# A nanobody against ClpS

The target is ClpS, the ATP-dependent Clp protease adapter protein from Hyphomicrobiales.

Target sequence: MSQDDTVITPKTVIKPKVDKPKLYKVILFNDDYTPREFVEMILQAVFRTGDAVAHRIMITAHQKGSCVVAVYARDIAETKVTEAMDYAKEAGFPLMFTAEPEE

Starting design, a nanobody numbered sequentially along its chain: DVQLVESGGGLVQAGGSLGLSCAASGTDFKILFLGWYRQAPGKQREMVATSFSEDSTNYADSAKGRFTISRDNAKNTVYLQMNSLKPEDTAVYYCNYLLQDSSGNPRHYWGQGTQVTVSS

This is the structural model for those sequences.
Amino acid sequence: MSQDDTVITPKTVIKPKVDKPKLYKVILFNDDYTPREFVEMILQAVFRTGDAVAHRIMITAHQKGSCVVAVYARDIAETKVTEAMDYAKEAGFPLMFTAEPEE
Amino acid sequence: DVQLVESGGGLVQAGGSLGLSCAASGTDFKILFLGWYRQAPGKQREMVATSFSEDSTNYADSAKGRFTISRDNAKNTVYLQMNSLKPEDTAVYYCNYLLQDSSGNPRHYWGQGTQVTVSS
């Protein structure tokens, strides 16, 4: 079949999203370049952990490669991840967080 | 409101030394992080030296052994002593502070930049 008969079948079925509010976990990843004190400062300033919790999260990420930081609604989790990484990027560090569904 | 005032740039011969300073003014903030950055024409801004505390500093490889960051917390001032300068150190140098206001909101503040030119 050499001639493509382009039939635009409008697929107009827009199903309403079946919404349960999903919670998203924020995960910190270890890296070898971001100073540990900077990581702990970000955890406290952006994610509002206490000093001891921030230290434990940083140590766990160092030992295990990553650590869950907190759980939020999607928009809050994504906003805080973006803020944290922007602070780090502006300071020249490759600090990484993700926001992933908690299920 | 926070203002940063940089000083100390200028023209210097290769092998020479230059000291930069940057004072943060304003009230009701806590210094979370500070550092020196530079940008040569046509290049991206790069980290030179950073400080989280008096005992916690980091240096770019290009600065190690030649540059020293220091701070005076009573004056909210950061310094960069640059020794053994090379023509490739020619750039605009910027200070950066990450400050936390009384509401707990962190924000980066940048100085205006000071030109450092190293002639051969």

The structures here are computed models, and every stated effect on binding comes from a computational score of the interface, not from an experiment.

## CDR1 and CDR3 against the target's helices

Q: In the starting design, CDR1 residue L32 rests against target M41. CDR3 residue P106 lies against target Y87 and hydrogen-bonds to it through its own backbone. What do L32->F and P106->G do together?

A: The pair is predicted to be strongly damaging, and the starting design remains the best design so far. The model no longer places either new residue reliably, so there are no new contacts to describe. One likely factor is that G106 has no side chain with which to cover Y87, but the two edits can't be separated.

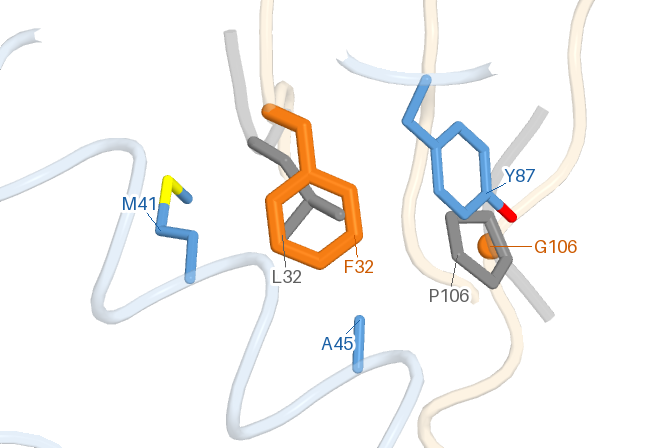
Close-up of L32->F and P106->G with target residues M41, A45 and Y87; the old side chains are gray, the new ones orange and the target's residues blue. Only one of the repeated predictions is pictured each time, with dashes for its possible hydrogen bonds; some don't hold up in repeat predictions, and the text doesn't count them.

Q: CDR3 also contributes L98, which sits among target F38, M41 and Y87. What if L98->V is combined with P106->F, at the position that contacts Y87?

A: Predicted affinity is far lower, and the edits are dropped. Neither V98 nor F106 has a dependable position in the model. V is shorter than L and probably fills less of the space between the three target side chains, though the bulkier F106 could equally be at fault.

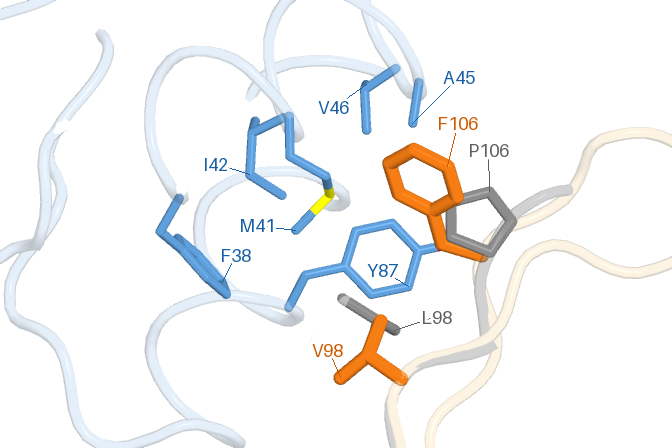
Close-up of L98->V and P106->F, laid onto the earlier design's pose, with target residues F38, M41, A45 and Y87 among those drawn.

## F33 and the CDR2 loop

Q: F33, in CDR1, lies against target F38, A91 and F93. S56, in CDR2, hydrogen-bonds to target E37. How does the design respond to F33->Q with S56->D?

A: Predicted affinity falls sharply, so F33 and S56 stay. The modelled interface becomes too uncertain to assign contacts to Q33 or D56. A plausible reason is charge: D56 would bring a negative group toward E37, which is also negative. The polar Q33 changes at the same time, so the blame can't be assigned.

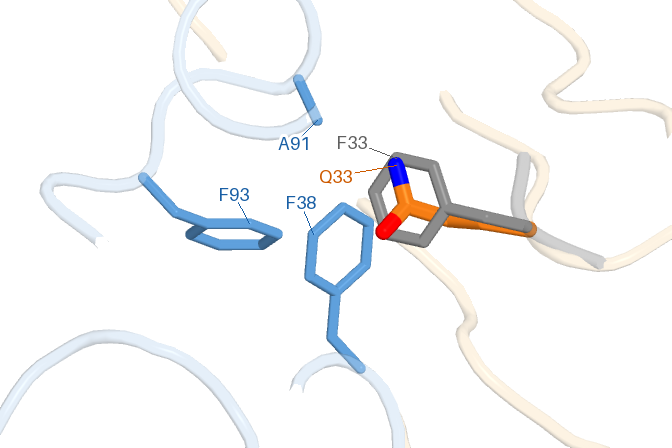
Close-up of F33->Q, laid onto the earlier design's pose, with target residues F38, A91 and F93.

Q: F52, in CDR2, covers target E37 and F38, and F33 also touches F38. What happens if both aromatic rings go, through F33->L and F52->T?

A: This variant is predicted to be highly deleterious, and the best design so far is unchanged. L33 and T52 can't be placed with any certainty. T is more polar than F, which probably suits F38 poorly, but the variant doesn't show how much of the loss comes from each position.

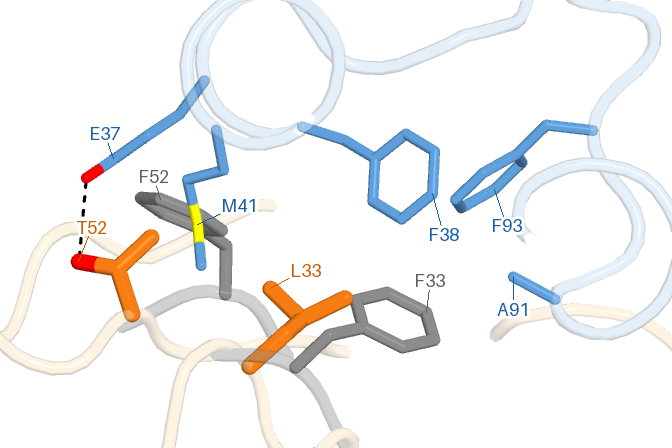
Close-up of F33->L and F52->T with target residues E37, F38, M41, A91 and F93.

Q: F33->V tests the CDR1 position alone, replacing the ring that meets F38, A91 and F93 with a small hydrophobic side chain. Is hydrophobicity enough?

A: In this setting, no: the single edit is predicted to be severely damaging and isn't kept. V33 has no trustworthy contacts in the model. Being smaller, it probably covers less of the hydrophobic surface that F33 reaches.

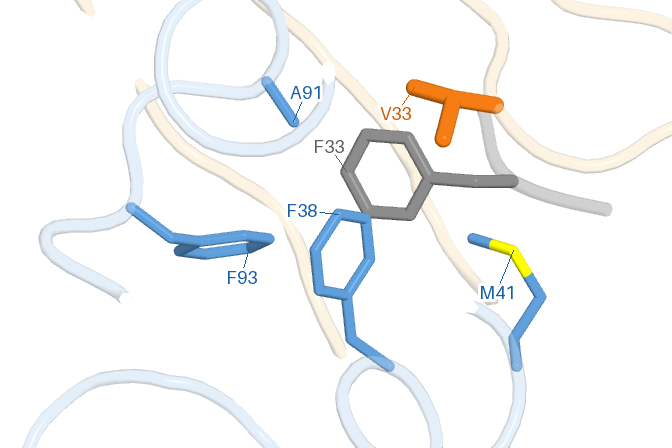
Close-up of F33->V with target residues F38, M41, A91 and F93.

Q: N58, in CDR2, comes near target P35 without making a firm contact. Could the large aromatic side chain of N58->F make more of that spot?

A: The prediction says not. Affinity is computed to be much lower, and N58 remains. The model gives no reliable placement for F58, so what it would touch is unknown. Its bulk may simply not fit here.

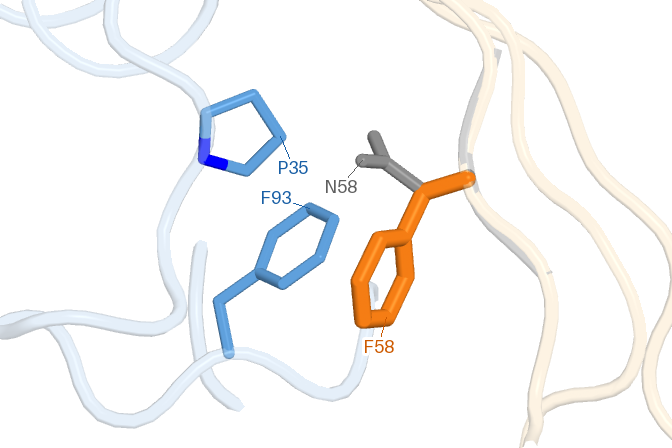
Close-up of N58->F, laid onto the earlier design's pose, with target residues P35 and F93.

## Hydrophobic swaps at L32, P106 and F52

Q: L32->I and P106->V are gentler edits at two positions seen before, the one against M41 and the one against Y87. Does keeping both side chains hydrophobic preserve binding?

A: Predicted affinity drops heavily, and neither edit is carried forward. I32 and V106 lack a settled arrangement against the target. The contacts don't explain so large an effect from such modest changes, nor do they show which edit matters more.

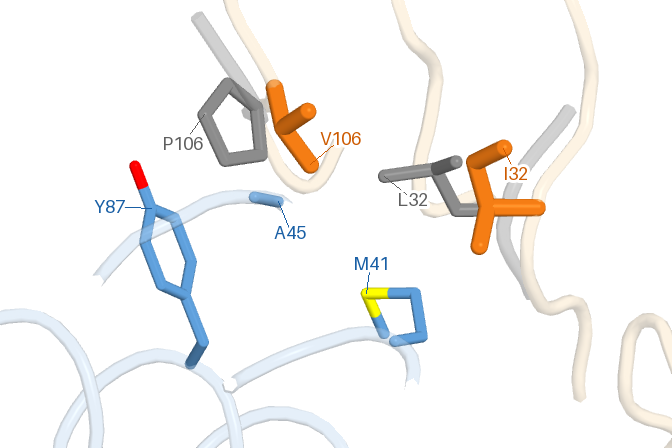
Close-up of L32->I and P106->V, laid onto the earlier design's pose, with target residues M41, A45 and Y87.

Q: F52->H changes only the CDR2 residue that covers E37 and F38. It keeps a ring but makes it more polar. How does that fare?

A: It is predicted to be very damaging, so F52 stays. The model can't say with confidence where H52 goes. The added polarity is a likely handicap against F38, even with the acidic E37 close by.

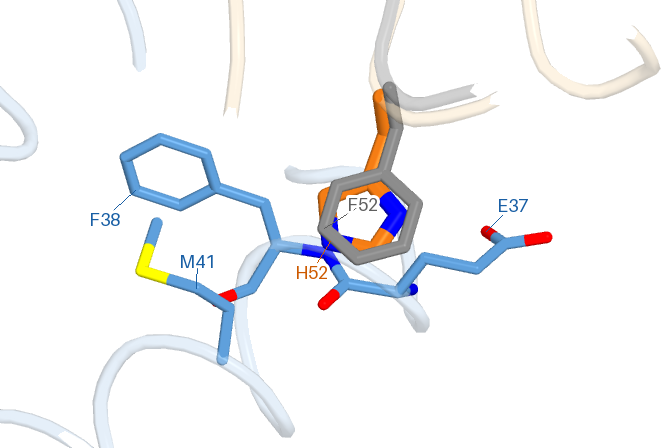
Close-up of F52->H, laid onto the earlier design's pose, with target residues E37, F38 and M41.

Q: F52->V goes the other way at the same position, giving up the ring but staying hydrophobic. What becomes of the contact with E37 and F38?

A: This edit is predicted to be beneficial, and V52 becomes part of the best design so far. V52 still covers both E37 and F38. Around it, T50 gains a side-chain hydrogen bond to the backbone of A91, and the bond from Y37 moves from the backbone of A91 to that of E90, while F33 loses F93. A smaller hydrophobic side chain probably keeps the useful contact and leaves room for this rearrangement.

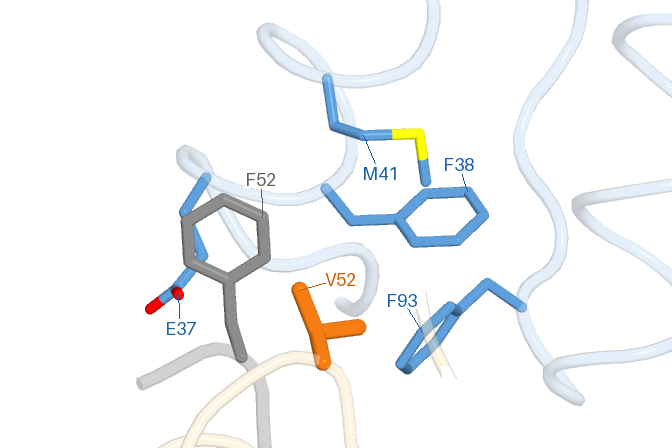
Close-up of F52->V with target residues E37, F38, M41 and F93.

## CDR2, CDR3 and F33 with V52 in place

Q: With V52 present, S56 is only loosely near target P35 and E37, and S103, in CDR3, is loosely near target R48. What do S56->G and S103->V do?

A: Predicted affinity is lower, and both edits are left out. G56 is still only loosely placed, now near P35 and F93, while V103 gains a backbone hydrogen bond to R48. Elsewhere, N58 loses its side-chain hydrogen bond to the backbone of A91, which may outweigh that gain. The separate effects of the two edits remain unknown.

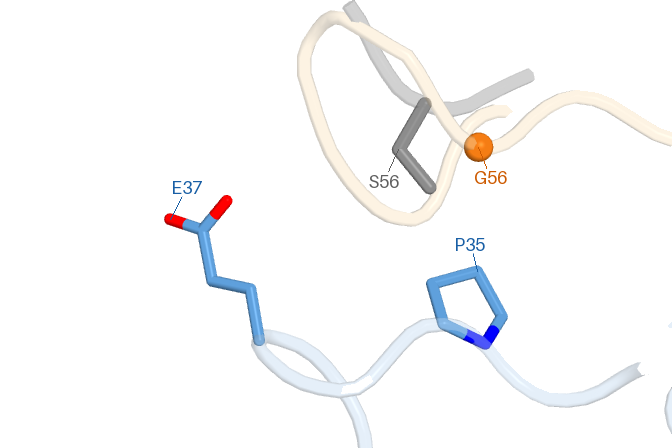
Close-up of S56->G with target residues P35 and E37.

Q: F33 now lies against target F38, Y87 and A91, and Q100, in CDR3, is loosely near target A45. Is F33->V any different here when paired with Q100->L?

A: The pair is predicted to be neutral, so the best design so far stands. V33 keeps only F38, and L100 is no closer to A45 than Q100 was. A new salt bridge between binder R45 and target E90 may offset the lost contacts. The cost of V33 thus seems to depend on its surroundings, though L100 may also contribute.

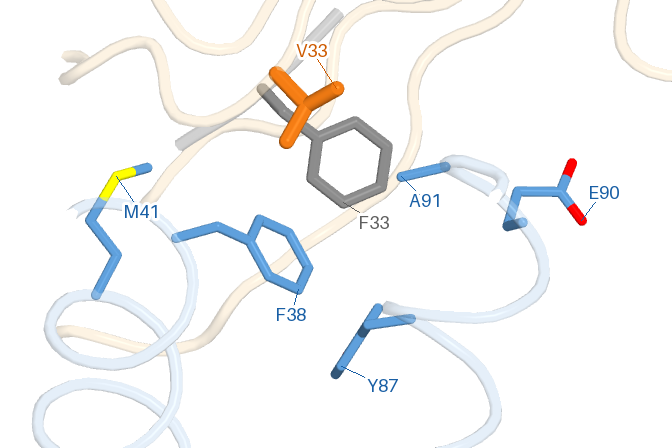
Close-up of F33->V with target residues F38, M41, Y87, E90 and A91.

Q: V52 covers E37 and F38, and P106 lies against Y87. What if both become polar, through V52->N and P106->R?

A: Predicted affinity falls steeply, and V52 and P106 are retained. The modelled binding mode is no longer reliable, so no contacts can be credited to N52 or R106. Polar N52 is probably a poor match for F38, but charged R106 arrives with it and may be just as harmful.

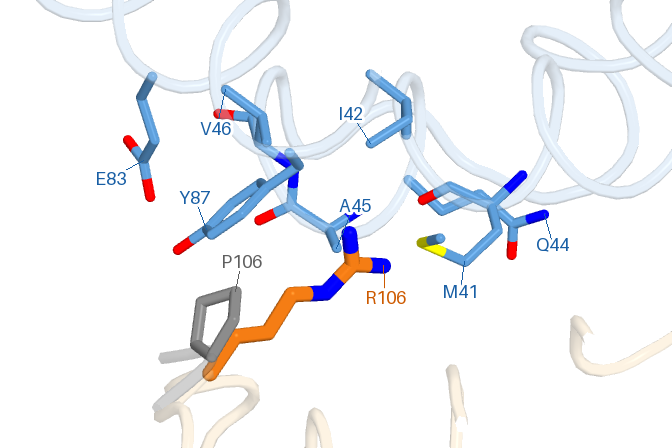
Close-up of P106->R, laid onto the earlier design's pose, with target residues M41, A45, E83 and Y87 among those drawn.

## Position 58 and the core of CDR1

Q: N58 now hydrogen-bonds through its side chain to the backbone of target A91 and G92, and it touches F93. L34, in CDR1, has no steady contact with the target. What do L34->M and N58->H bring?

A: The pair is predicted to be advantageous, and both edits join the best design so far. H58 gives up the hydrogen bonds but lies against P35 and F93, while M34 still has no steady target contact. F33 also regains F93, and Y37 again bonds to the backbone of A91. The ring of H58 probably suits P35 and F93, though a share for M34 can't be excluded.

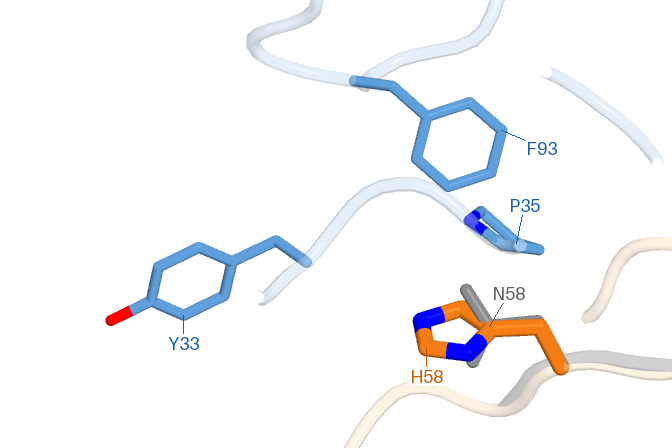
Close-up of N58->H, with the old binder laid onto the new pose, and target residues Y33, P35 and F93.

## CDR3 and T50

Q: H108, in CDR3, hydrogen-bonds through its side chain to the backbone of target Y87 and also touches Y87, E90 and A91. S103 is loosely near R48. What follows from S103->E with H108->I?

A: A large loss of affinity is predicted, and H108 and S103 stay. The contacts of E103 and I108 can't be read with confidence. I has no side-chain group able to replace the hydrogen bond made by H108, which is a likely part of the problem, but E103 isn't tested apart from it.

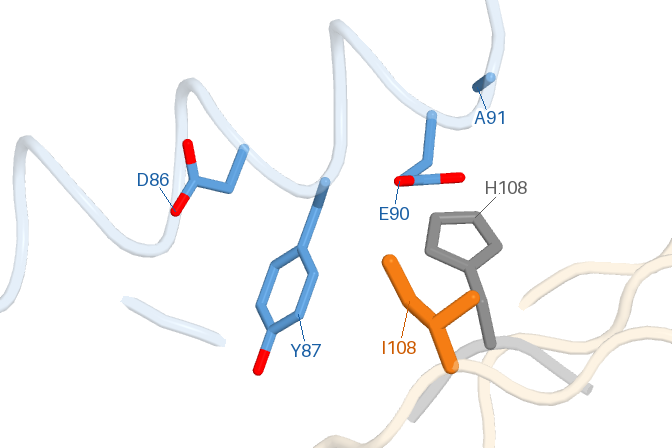
Close-up of H108->I with target residues D86, Y87, E90 and A91.

Q: T50, in CDR2, touches target F93, and G104, in CDR3, hydrogen-bonds to R48 through its backbone. Do longer side chains, T50->M and G104->Q, add to the interface?

A: They add contacts, yet the pair is predicted to be deleterious by a wide margin and is discarded. M50 reaches P35, F38 and F93, and Q104 bonds to R48 through its side chain. Meanwhile F33 and H58 both lose F93, perhaps because the larger M50 displaces them. That may not account for the whole drop.

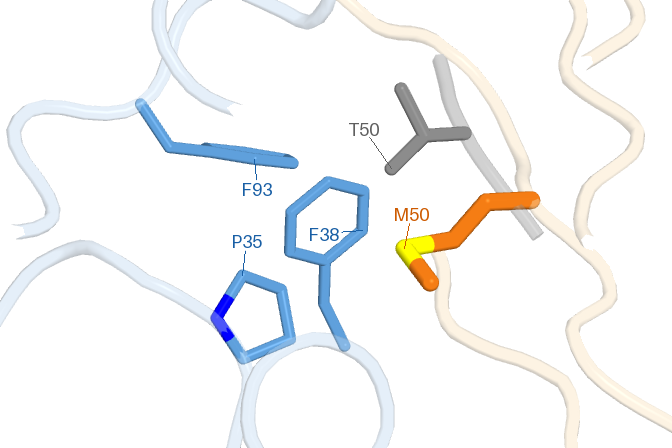
Close-up of T50->M with target residues P35, F38 and F93.

Q: P106 still touches Y87 and bonds to it through its backbone, and Q100 remains loosely near A45. What do P106->I and Q100->E do together?

A: Predicted affinity rises, and both edits are carried forward. I106 keeps the backbone hydrogen bond and the contact with Y87, and it now reaches A45 too. E100 has no steady target contact. The wider hydrophobic contact of I106 is a plausible reason for the gain, but the edits were not modelled separately.

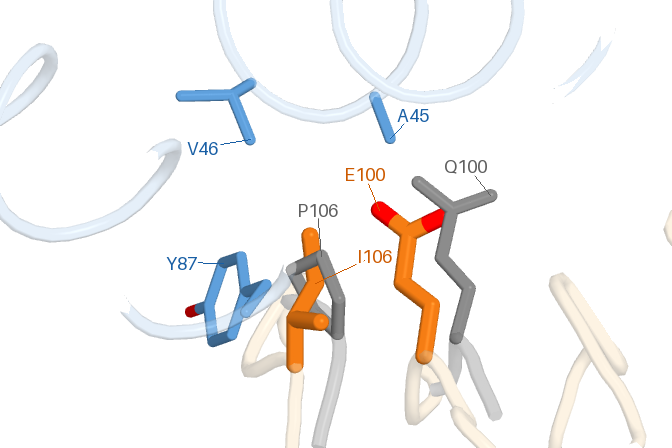
Close-up of P106->I and Q100->E with target residues A45, V46 and Y87.

## The overall best design

The overall best design carries F52->V, L34->M, N58->H, Q100->E and P106->I, and its predicted affinity is far higher than that of the starting design.

Final sequence: DVQLVESGGGLVQAGGSLGLSCAASGTDFKILFMGWYRQAPGKQREMVATSVSEDSTHYADSAKGRFTISRDNAKNTVYLQMNSLKPEDTAVYYCNYLLEDSSGNIRHYWGQGTQVTVSS

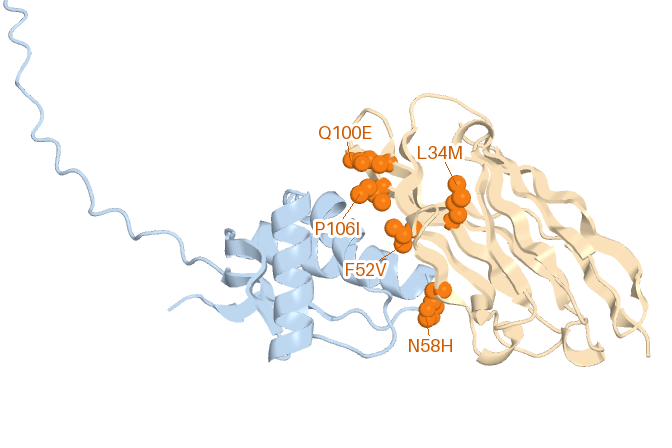
The whole final complex, with the target in pale blue, the binder in pale orange and the side chains that differ from the start as orange spheres.

## What this target wants from a binder

The predictions favor a mostly hydrophobic binding surface with a few well-placed polar groups. L32 and L98 cover M41, and L98 also meets Y87. Replacements at both positions fared badly, though always alongside a change at position 106. There, I is favored for its contact with A45 and Y87, while G, F, V and R all accompanied large losses, each with a partner edit.

Position 52 wants a compact hydrophobic side chain against E37 and F38. V is favored over F, and H alone was damaging; T and N failed in company. Position 33 is best kept as F, since V was costly alone and merely tolerated later beside L100. At position 58, H looks suitable near P35, but F does not.

Polar groups matter where they meet a partner: S56 with E37, H108 with the backbone of Y87, Y37 with the backbone of A91, and W110 with E90. The last two were never varied, so their value is inferred from contacts alone. The predictions advise against adding negative charge near E37, losing the side-chain hydrogen bond of H108, or enlarging T50 at the expense of its neighbours' contacts, although each of these warnings rests on paired edits.